# Editing a minibinder against a YegP family protein

The starting design is a helical, 64-residue minibinder: EKSVYQLIVELLNELFKKDKNITFEEALKEFQKKYPDLTKDKSRLKKISKLFYILWNEVREANQ

Its target is a YegP family protein from Ruminococcus flavefaciens: MPLYYFTINNTNGTFNIVLKKNNCEVIARSEDKIRGDINTVKEDINEVASSKSKERFEIYTDKSGNYRFRLKRGNGEVLLVSEPFANRGVLEEVIDEIVSTVPDVYVIRRKEDGSVFTEEYQRFFPV

The binder's helix 4 lies across target strand residues Y5, T7, K20, Y106 and R110 and reaches the N22–C24 loop. Helix 1 touches target loop residues S115, V116 and V127. All structures and binding effects here are computed rather than measured.

Each mutant is made from the best design so far, called the template, and compared with it. Edits always name binder residues.

## 1. N13Q/E58Q

Binder N13 hydrogen-bonds to target V116; binder E58 bonds to target Y5 and K20. Can N13Q/E58Q be regarded as beneficial?

Result: No, it is predicted to be very detrimental. No reliable pose emerges. Losing the E58 charge may matter, but neither edit is isolated.

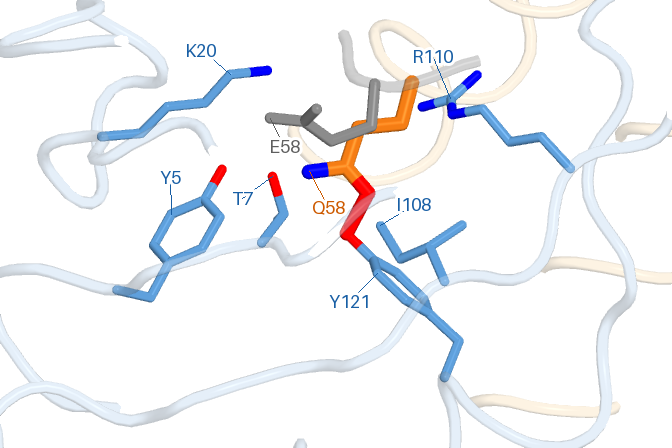
E58Q, with the old side chain gray, the new one orange, and target residues including Y5, K20 and R110 blue. Only one of the repeated predictions is pictured each time, with dashes for its possible hydrogen bonds; a bond that most other predictions lack is treated as absent in the text.

## 2. E1S/N57H

Binder E1 has no lasting contact; N57 rests against target C24. After E1S/N57H, how well does the design bind?

Result: Better, by prediction, so this becomes the template. H57 keeps that contact, and binder N63 gains a hydrogen bond to target R110. S1 remains unengaged, though either edit could contribute.

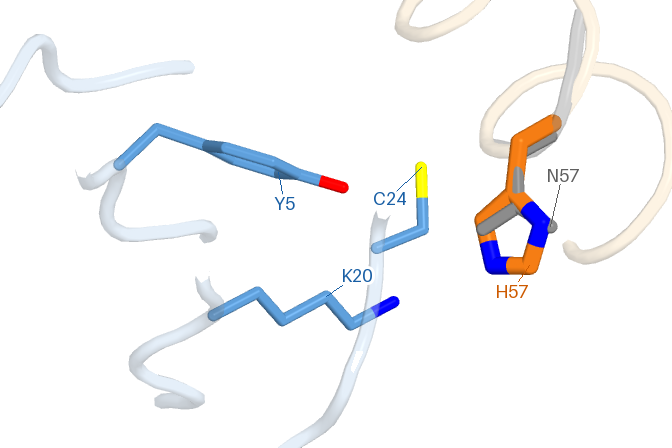
N57H beside target Y5, K20 and C24.

## 3. Q6E/K50S/F52M/H57N

Binder K50 meets target M1 and N22, H57 meets target C24, and Q6 and F52 lack steady partners. Imagine Q6E/K50S/F52M/H57N: how would affinity compare?

Result: Predicted affinity is comparable, and the template stays. S50 loses target N22 while E6 grazes target T118; small effects may cancel.

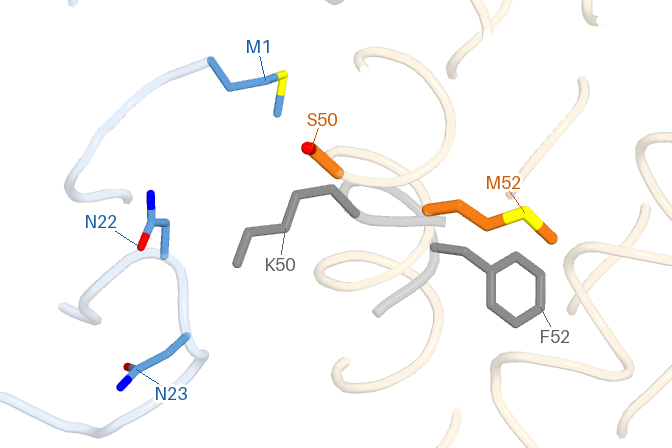
K50S/F52M with target M1, N22 and N23.

## 4. L55F

Binder L55, on helix 4, leans on target Y106. Briefly: L55F and binding?

Result: It impairs predicted binding. F55 also reaches target T118, but binder E58 stops packing against target Y5. The ring may be too bulky here.

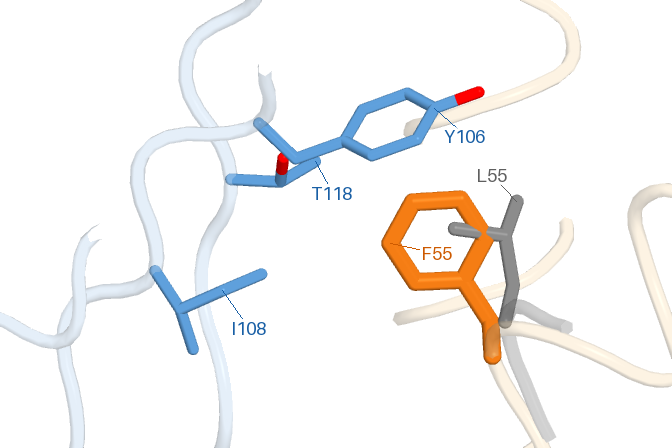
L55F beside target Y106, I108 and T118.

## 5. V9Y/K50F/E61Q/A62I

Binder V9 grazes target V116, K50 meets target M1 and N22, E61 pairs with target K20, and A62 touches target R110 and V116. Before ordering V9Y/K50F/E61Q/A62I, should we expect it to hurt?

Result: Yes, predicted binding suffers greatly, with no convincing pose. Three larger side chains and a lost salt bridge are all suspects.

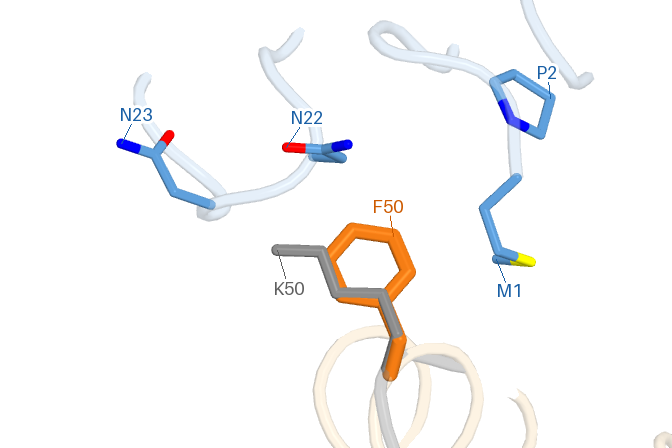
K50F laid onto the template's pose, near target M1 and N22.

## 6. I54V

Binder I54, on helix 4, contacts target Y5 and N22. Is it true that I54V leaves binding unaffected?

Result: No, predicted binding rises, giving a new template. V54 adds target M1 and the pose shifts. Binder N13 lets go, while binder Y5, Q6 and V9 gain target F117, T118 and V116, respectively. Removing one methyl group seemingly lets helix 1 settle along this loop.

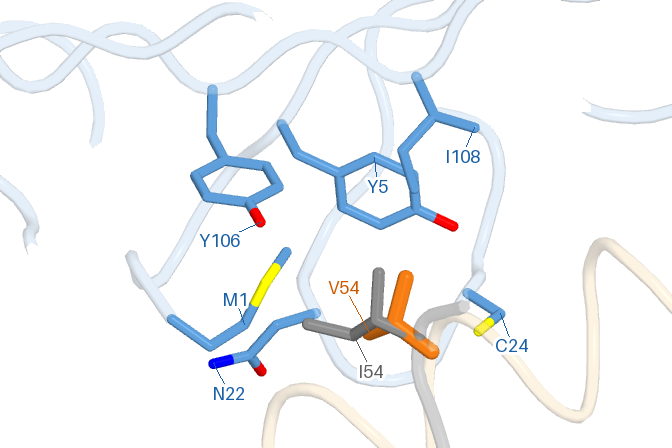
I54V beside target M1, Y5 and N22.

## 7. S3T/Y5F/Y53F/E61D

Binder S3 grazes target E120, and binder Y5 spans target Y106 and F117–E120. Y53 meets target N23 and C24; E61 pairs with target K20 and R110. Is S3T/Y5F/Y53F/E61D beneficial?

Result: No, it is modelled as highly detrimental. The pose moves, F5 retains only target Y106, and D61 forms neither salt bridge. The missing hydroxyl at position 5 and the shorter acid may both contribute.

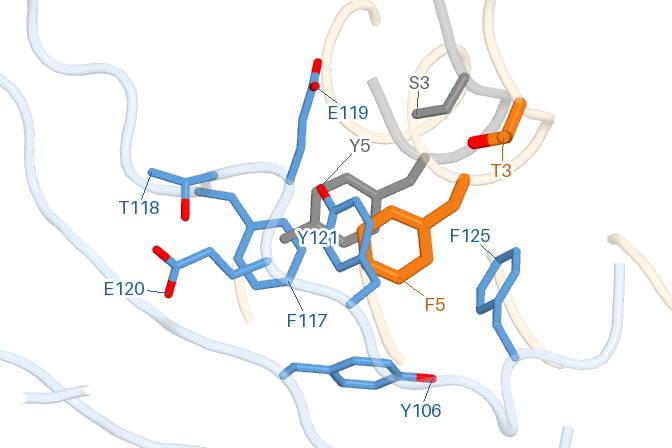
Y5F/S3T near target Y106, F117 and E120.

## 8. Y5P/V54I

Binder Y5 hydrogen-bonds to the target F117 backbone; V54 contacts target M1, Y5 and N22. After Y5P/V54I, how well does the design bind?

Result: Much less well, by prediction. In a shifted pose, P5 meets only target Y121 and I54 only target Y5. Proline cannot donate that hydrogen bond, probably compounding the reversal of mutant 6.

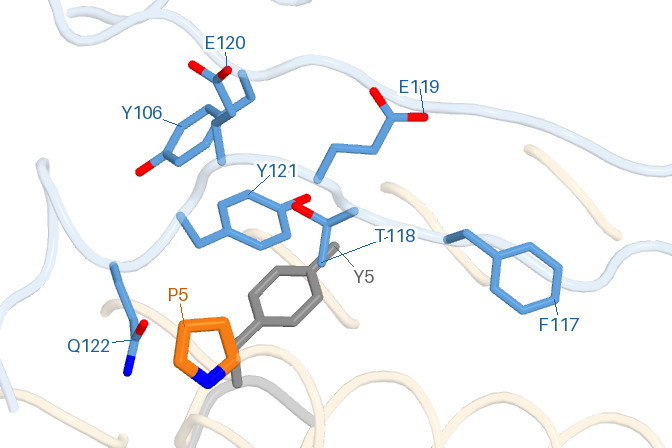
Y5P near target Y106, F117 and Y121.

## 9. I48M/K50E/L51V/L55M

Binder I48 grazes target V127, K50 and L51 share target M1, L51 also meets target Y106, and L55 meets target I108. Imagine I48M/K50E/L51V/L55M: how would affinity compare?

Result: Predicted affinity is far lower. E50 and V51 merely brush target M1, M55 moves to target Y106, and helix 1 loses contacts with target T118. Altered hydrophobic packing may displace the binder.

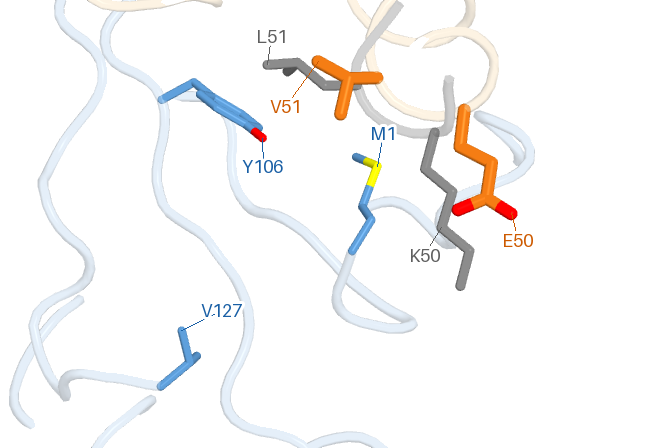
K50E/L51V near target M1, Y106 and V127.

## 10. L51I

Binder L51 bridges target M1 and Y106. Briefly: L51I and binding?

Result: It severely impairs predicted binding. I51 meets target F125 instead, the pose shifts, and binder Y5 loses target F117 and T118. Branching nearer the backbone apparently fits this particular template poorly.

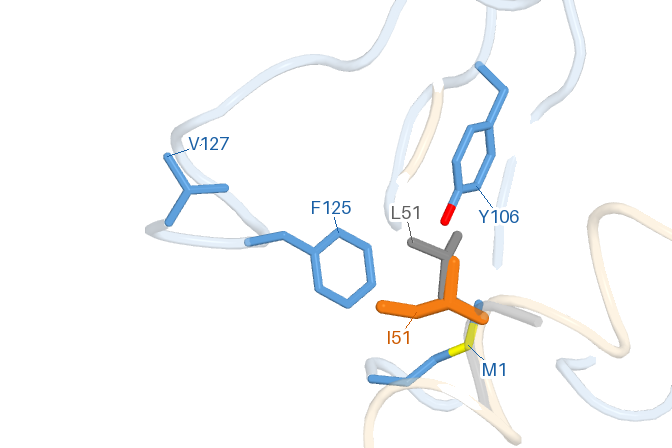
L51I among target M1, Y106, F125 and V127.

## 11. S43E/H57N

Binder S43 has no steady partner; H57 contacts target C24. Before S43E/H57N goes on the order sheet, does it hurt?

Result: Yes, modelled binding suffers greatly. N57 adds a hydrogen bond to target Y5, yet binder Y5 loses target F117, T118 and E120. H57N was also part of neutral mutant 3, so context or S43E may be responsible.

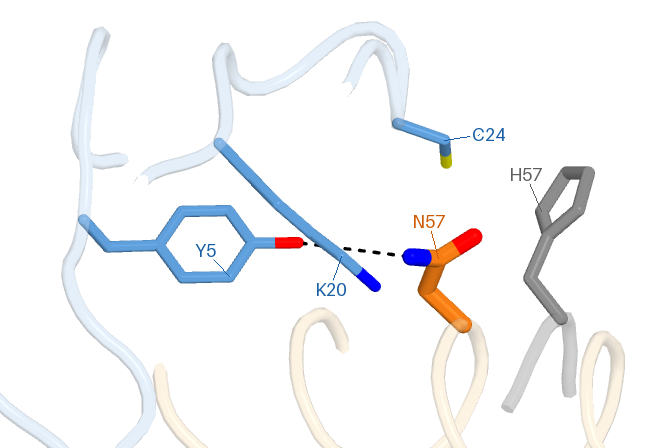
H57N beside target Y5, K20 and C24.

## 12. Y5L/Q6M/L55F/E58N

Binder Y5 and Q6 share target T118, L55 meets target I108, and E58 pairs with target K20 and R110. Would Y5L/Q6M/L55F/E58N leave binding unaffected?

Result: No, predicted binding drops. L5 only skims the target, M6 disengages, and F55 meets target Y106 and T118. N58 hydrogen-bonds to target Y5 and K20, perhaps partly replacing the salt bridges.

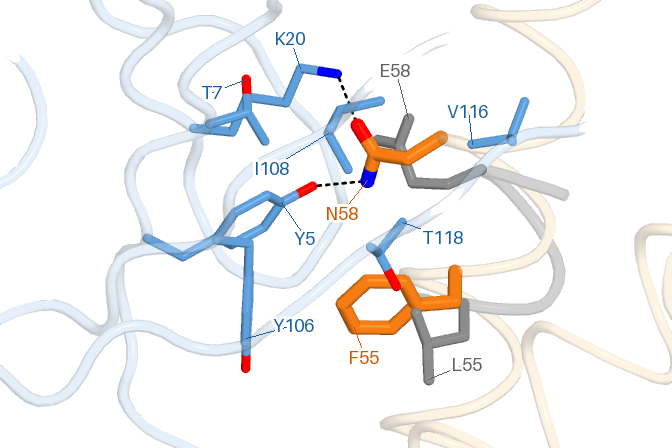
E58N/L55F near target Y5, K20, Y106 and T118.

## 13. L55Q/E58K/E61F/A62V

Binder L55 contacts target I108, E58 and E61 pair with target K20 and R110, and A62 grazes target G114 and S115. Can L55Q/E58K/E61F/A62V be considered beneficial?

Result: No, it is predicted to be severely detrimental, with no dependable pose. Removing both acids opposite two basic residues is a plausible cause.

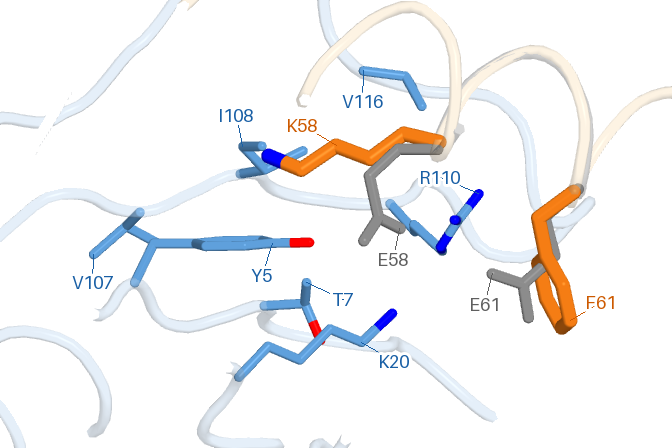
E58K/E61F laid onto the template's pose, near target K20 and R110.

## 14. L55Q/E58K

Binder L55 and E58 start with those same contacts, and E61 and A62 are left intact. After L55Q/E58K, how well does the design bind?

Result: Far less well than the template, by prediction, again without a settled pose. These two edits suffice. Lysine probably repels target K20 and R110, while polar glutamine may suit target I108 poorly.

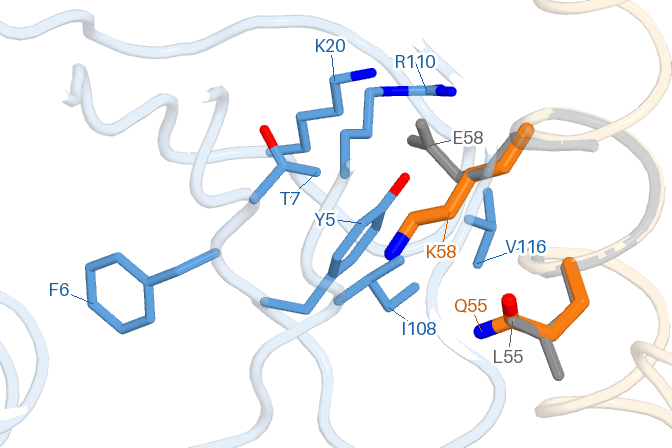
E58K/L55Q laid onto the template's pose, near target K20, I108 and R110.

## 15. Y5H/K17E/K50G/L51I

Binder Y5 spans target Y106 and F117–E120, K17 is unengaged, K50 meets target M1, and L51 meets target M1 and Y106. Imagine Y5H/K17E/K50G/L51I: how would affinity compare?

Result: Predicted affinity is higher, and this becomes the template. H5 keeps the hydrogen bond to the target F117 backbone and adds one to target Y106. I51 contacts target M1, F125 and V127, while E17 and G50 make little or no contact. L51I alone is unfavorable, so its companions apparently accommodate or outweigh it.

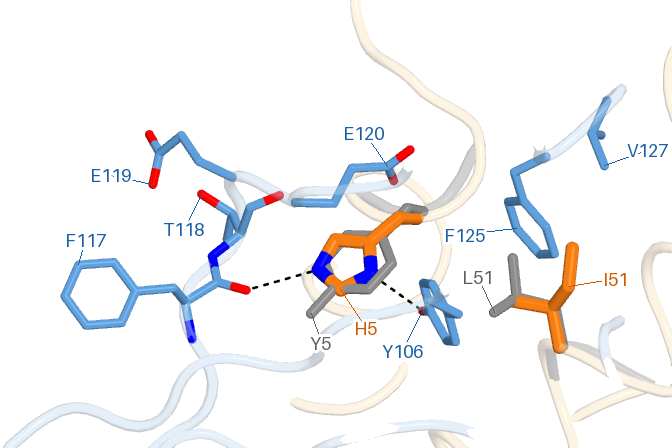
Y5H/L51I near target Y106, F117, F125 and V127.

## 16. R44A/A62V

Binder R44 brushes target V127; A62 brushes target R110, G114 and S115. Briefly: R44A/A62V and binding?

Result: It impairs predicted binding. V62 engages target R110 and V116, but the pose shifts and H5 loses its bond to target F117. The local gain may come at helix 1's expense.

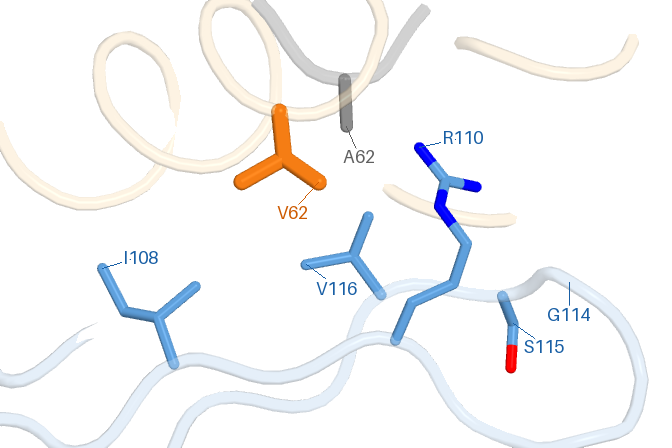
A62V beside target R110, S115 and V116.

## 17. F52G

Binder F52, on helix 4, has no lasting target contact. Before ordering F52G, should we expect harm?

Result: Yes, predicted binding suffers. G52 is also unengaged, yet binder H5, Q6 and V9 lose contacts with target F117 or T118. Glycine may loosen the helix or the binder's own packing.

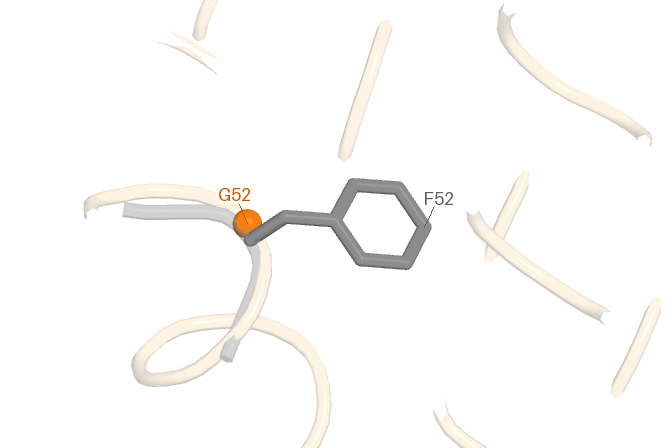
F52G, with no target residue close enough to draw.

## 18. H5K/R44K

Binder H5 hydrogen-bonds to target Y106 and F117; R44 grazes target V127. Is it true that H5K/R44K leaves binding unaffected?

Result: No, predicted binding drops sharply. K5 forms salt bridges with target D104 and E120, but binder V4, Q6 and V9 lose contacts as the pose moves. Charge pairing seemingly cannot replace the ring's fit, though R44K may contribute.

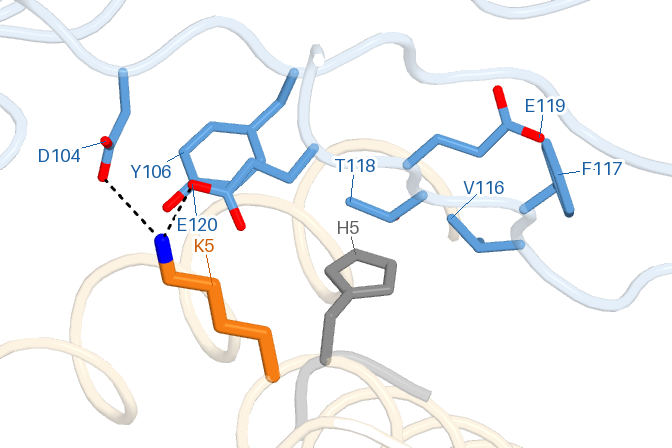
H5K near target D104, Y106 and E120.

## 19. R44M/E58V

Binder R44 grazes target V127; E58 bonds to target Y5, K20 and R110. Is R44M/E58V beneficial?

Result: No, it is computed to be very detrimental. In a shifted pose, M44 is unengaged and V58 retains only target I108. Losing the carboxylate's network is the likeliest explanation.

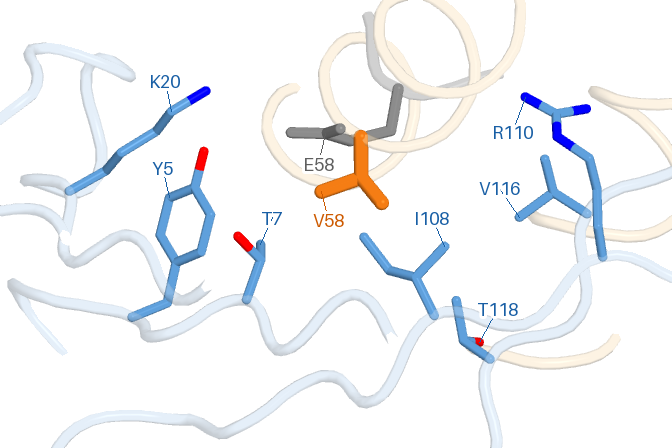
E58V among target Y5, K20, I108 and R110.

## What this target wants

The best design is mutant 15, predicted to bind far better than the start: SKSVHQLIVELLNELFEKDKNITFEEALKEFQKKYPDLTKDKSRLKKISGIFYVLWHEVREANQ

It carries E1S/Y5H/K17E/K50G/L51I/I54V/N57H, and its modelled interface is confident.

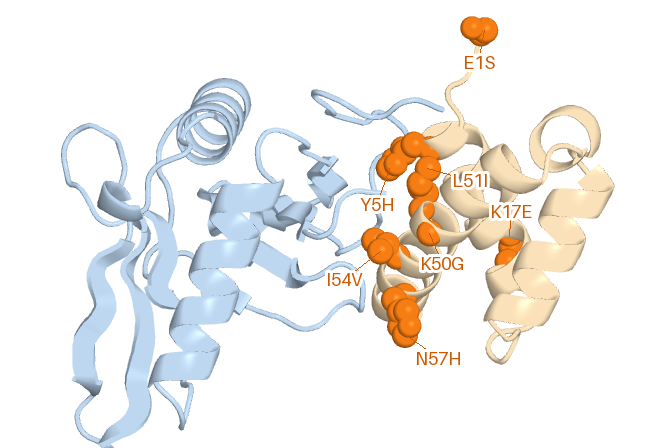
The final complex, with the target pale blue, the binder pale orange, and side chains changed from the start as orange spheres.

The predictions favor glutamates at binder positions 58 and 61, facing target K20 and R110, with E58 also hydrogen-bonding to target Y5. At binder position 5 they favor a hydrogen-bonding ring, histidine or tyrosine, that reaches the target F117 backbone while binder Q6 and V9 lie along the same loop. Both preferences are inferred from combined edits.

Modest aliphatic side chains suit the middle of helix 4: valine at 54 against target M1, Y5 and N22, and leucine at 55 against target I108. Isoleucine at 51 is favored only alongside its companion edits. Binder Y53 and H57 cover target C24.

The predictions argue against removing or reversing the charge at 58, phenylalanine at 55, glycine at 52 and, less certainly, extra bulk at 62. They also disfavor new local contacts that come with helix 1 losing its hold on target F117 and T118.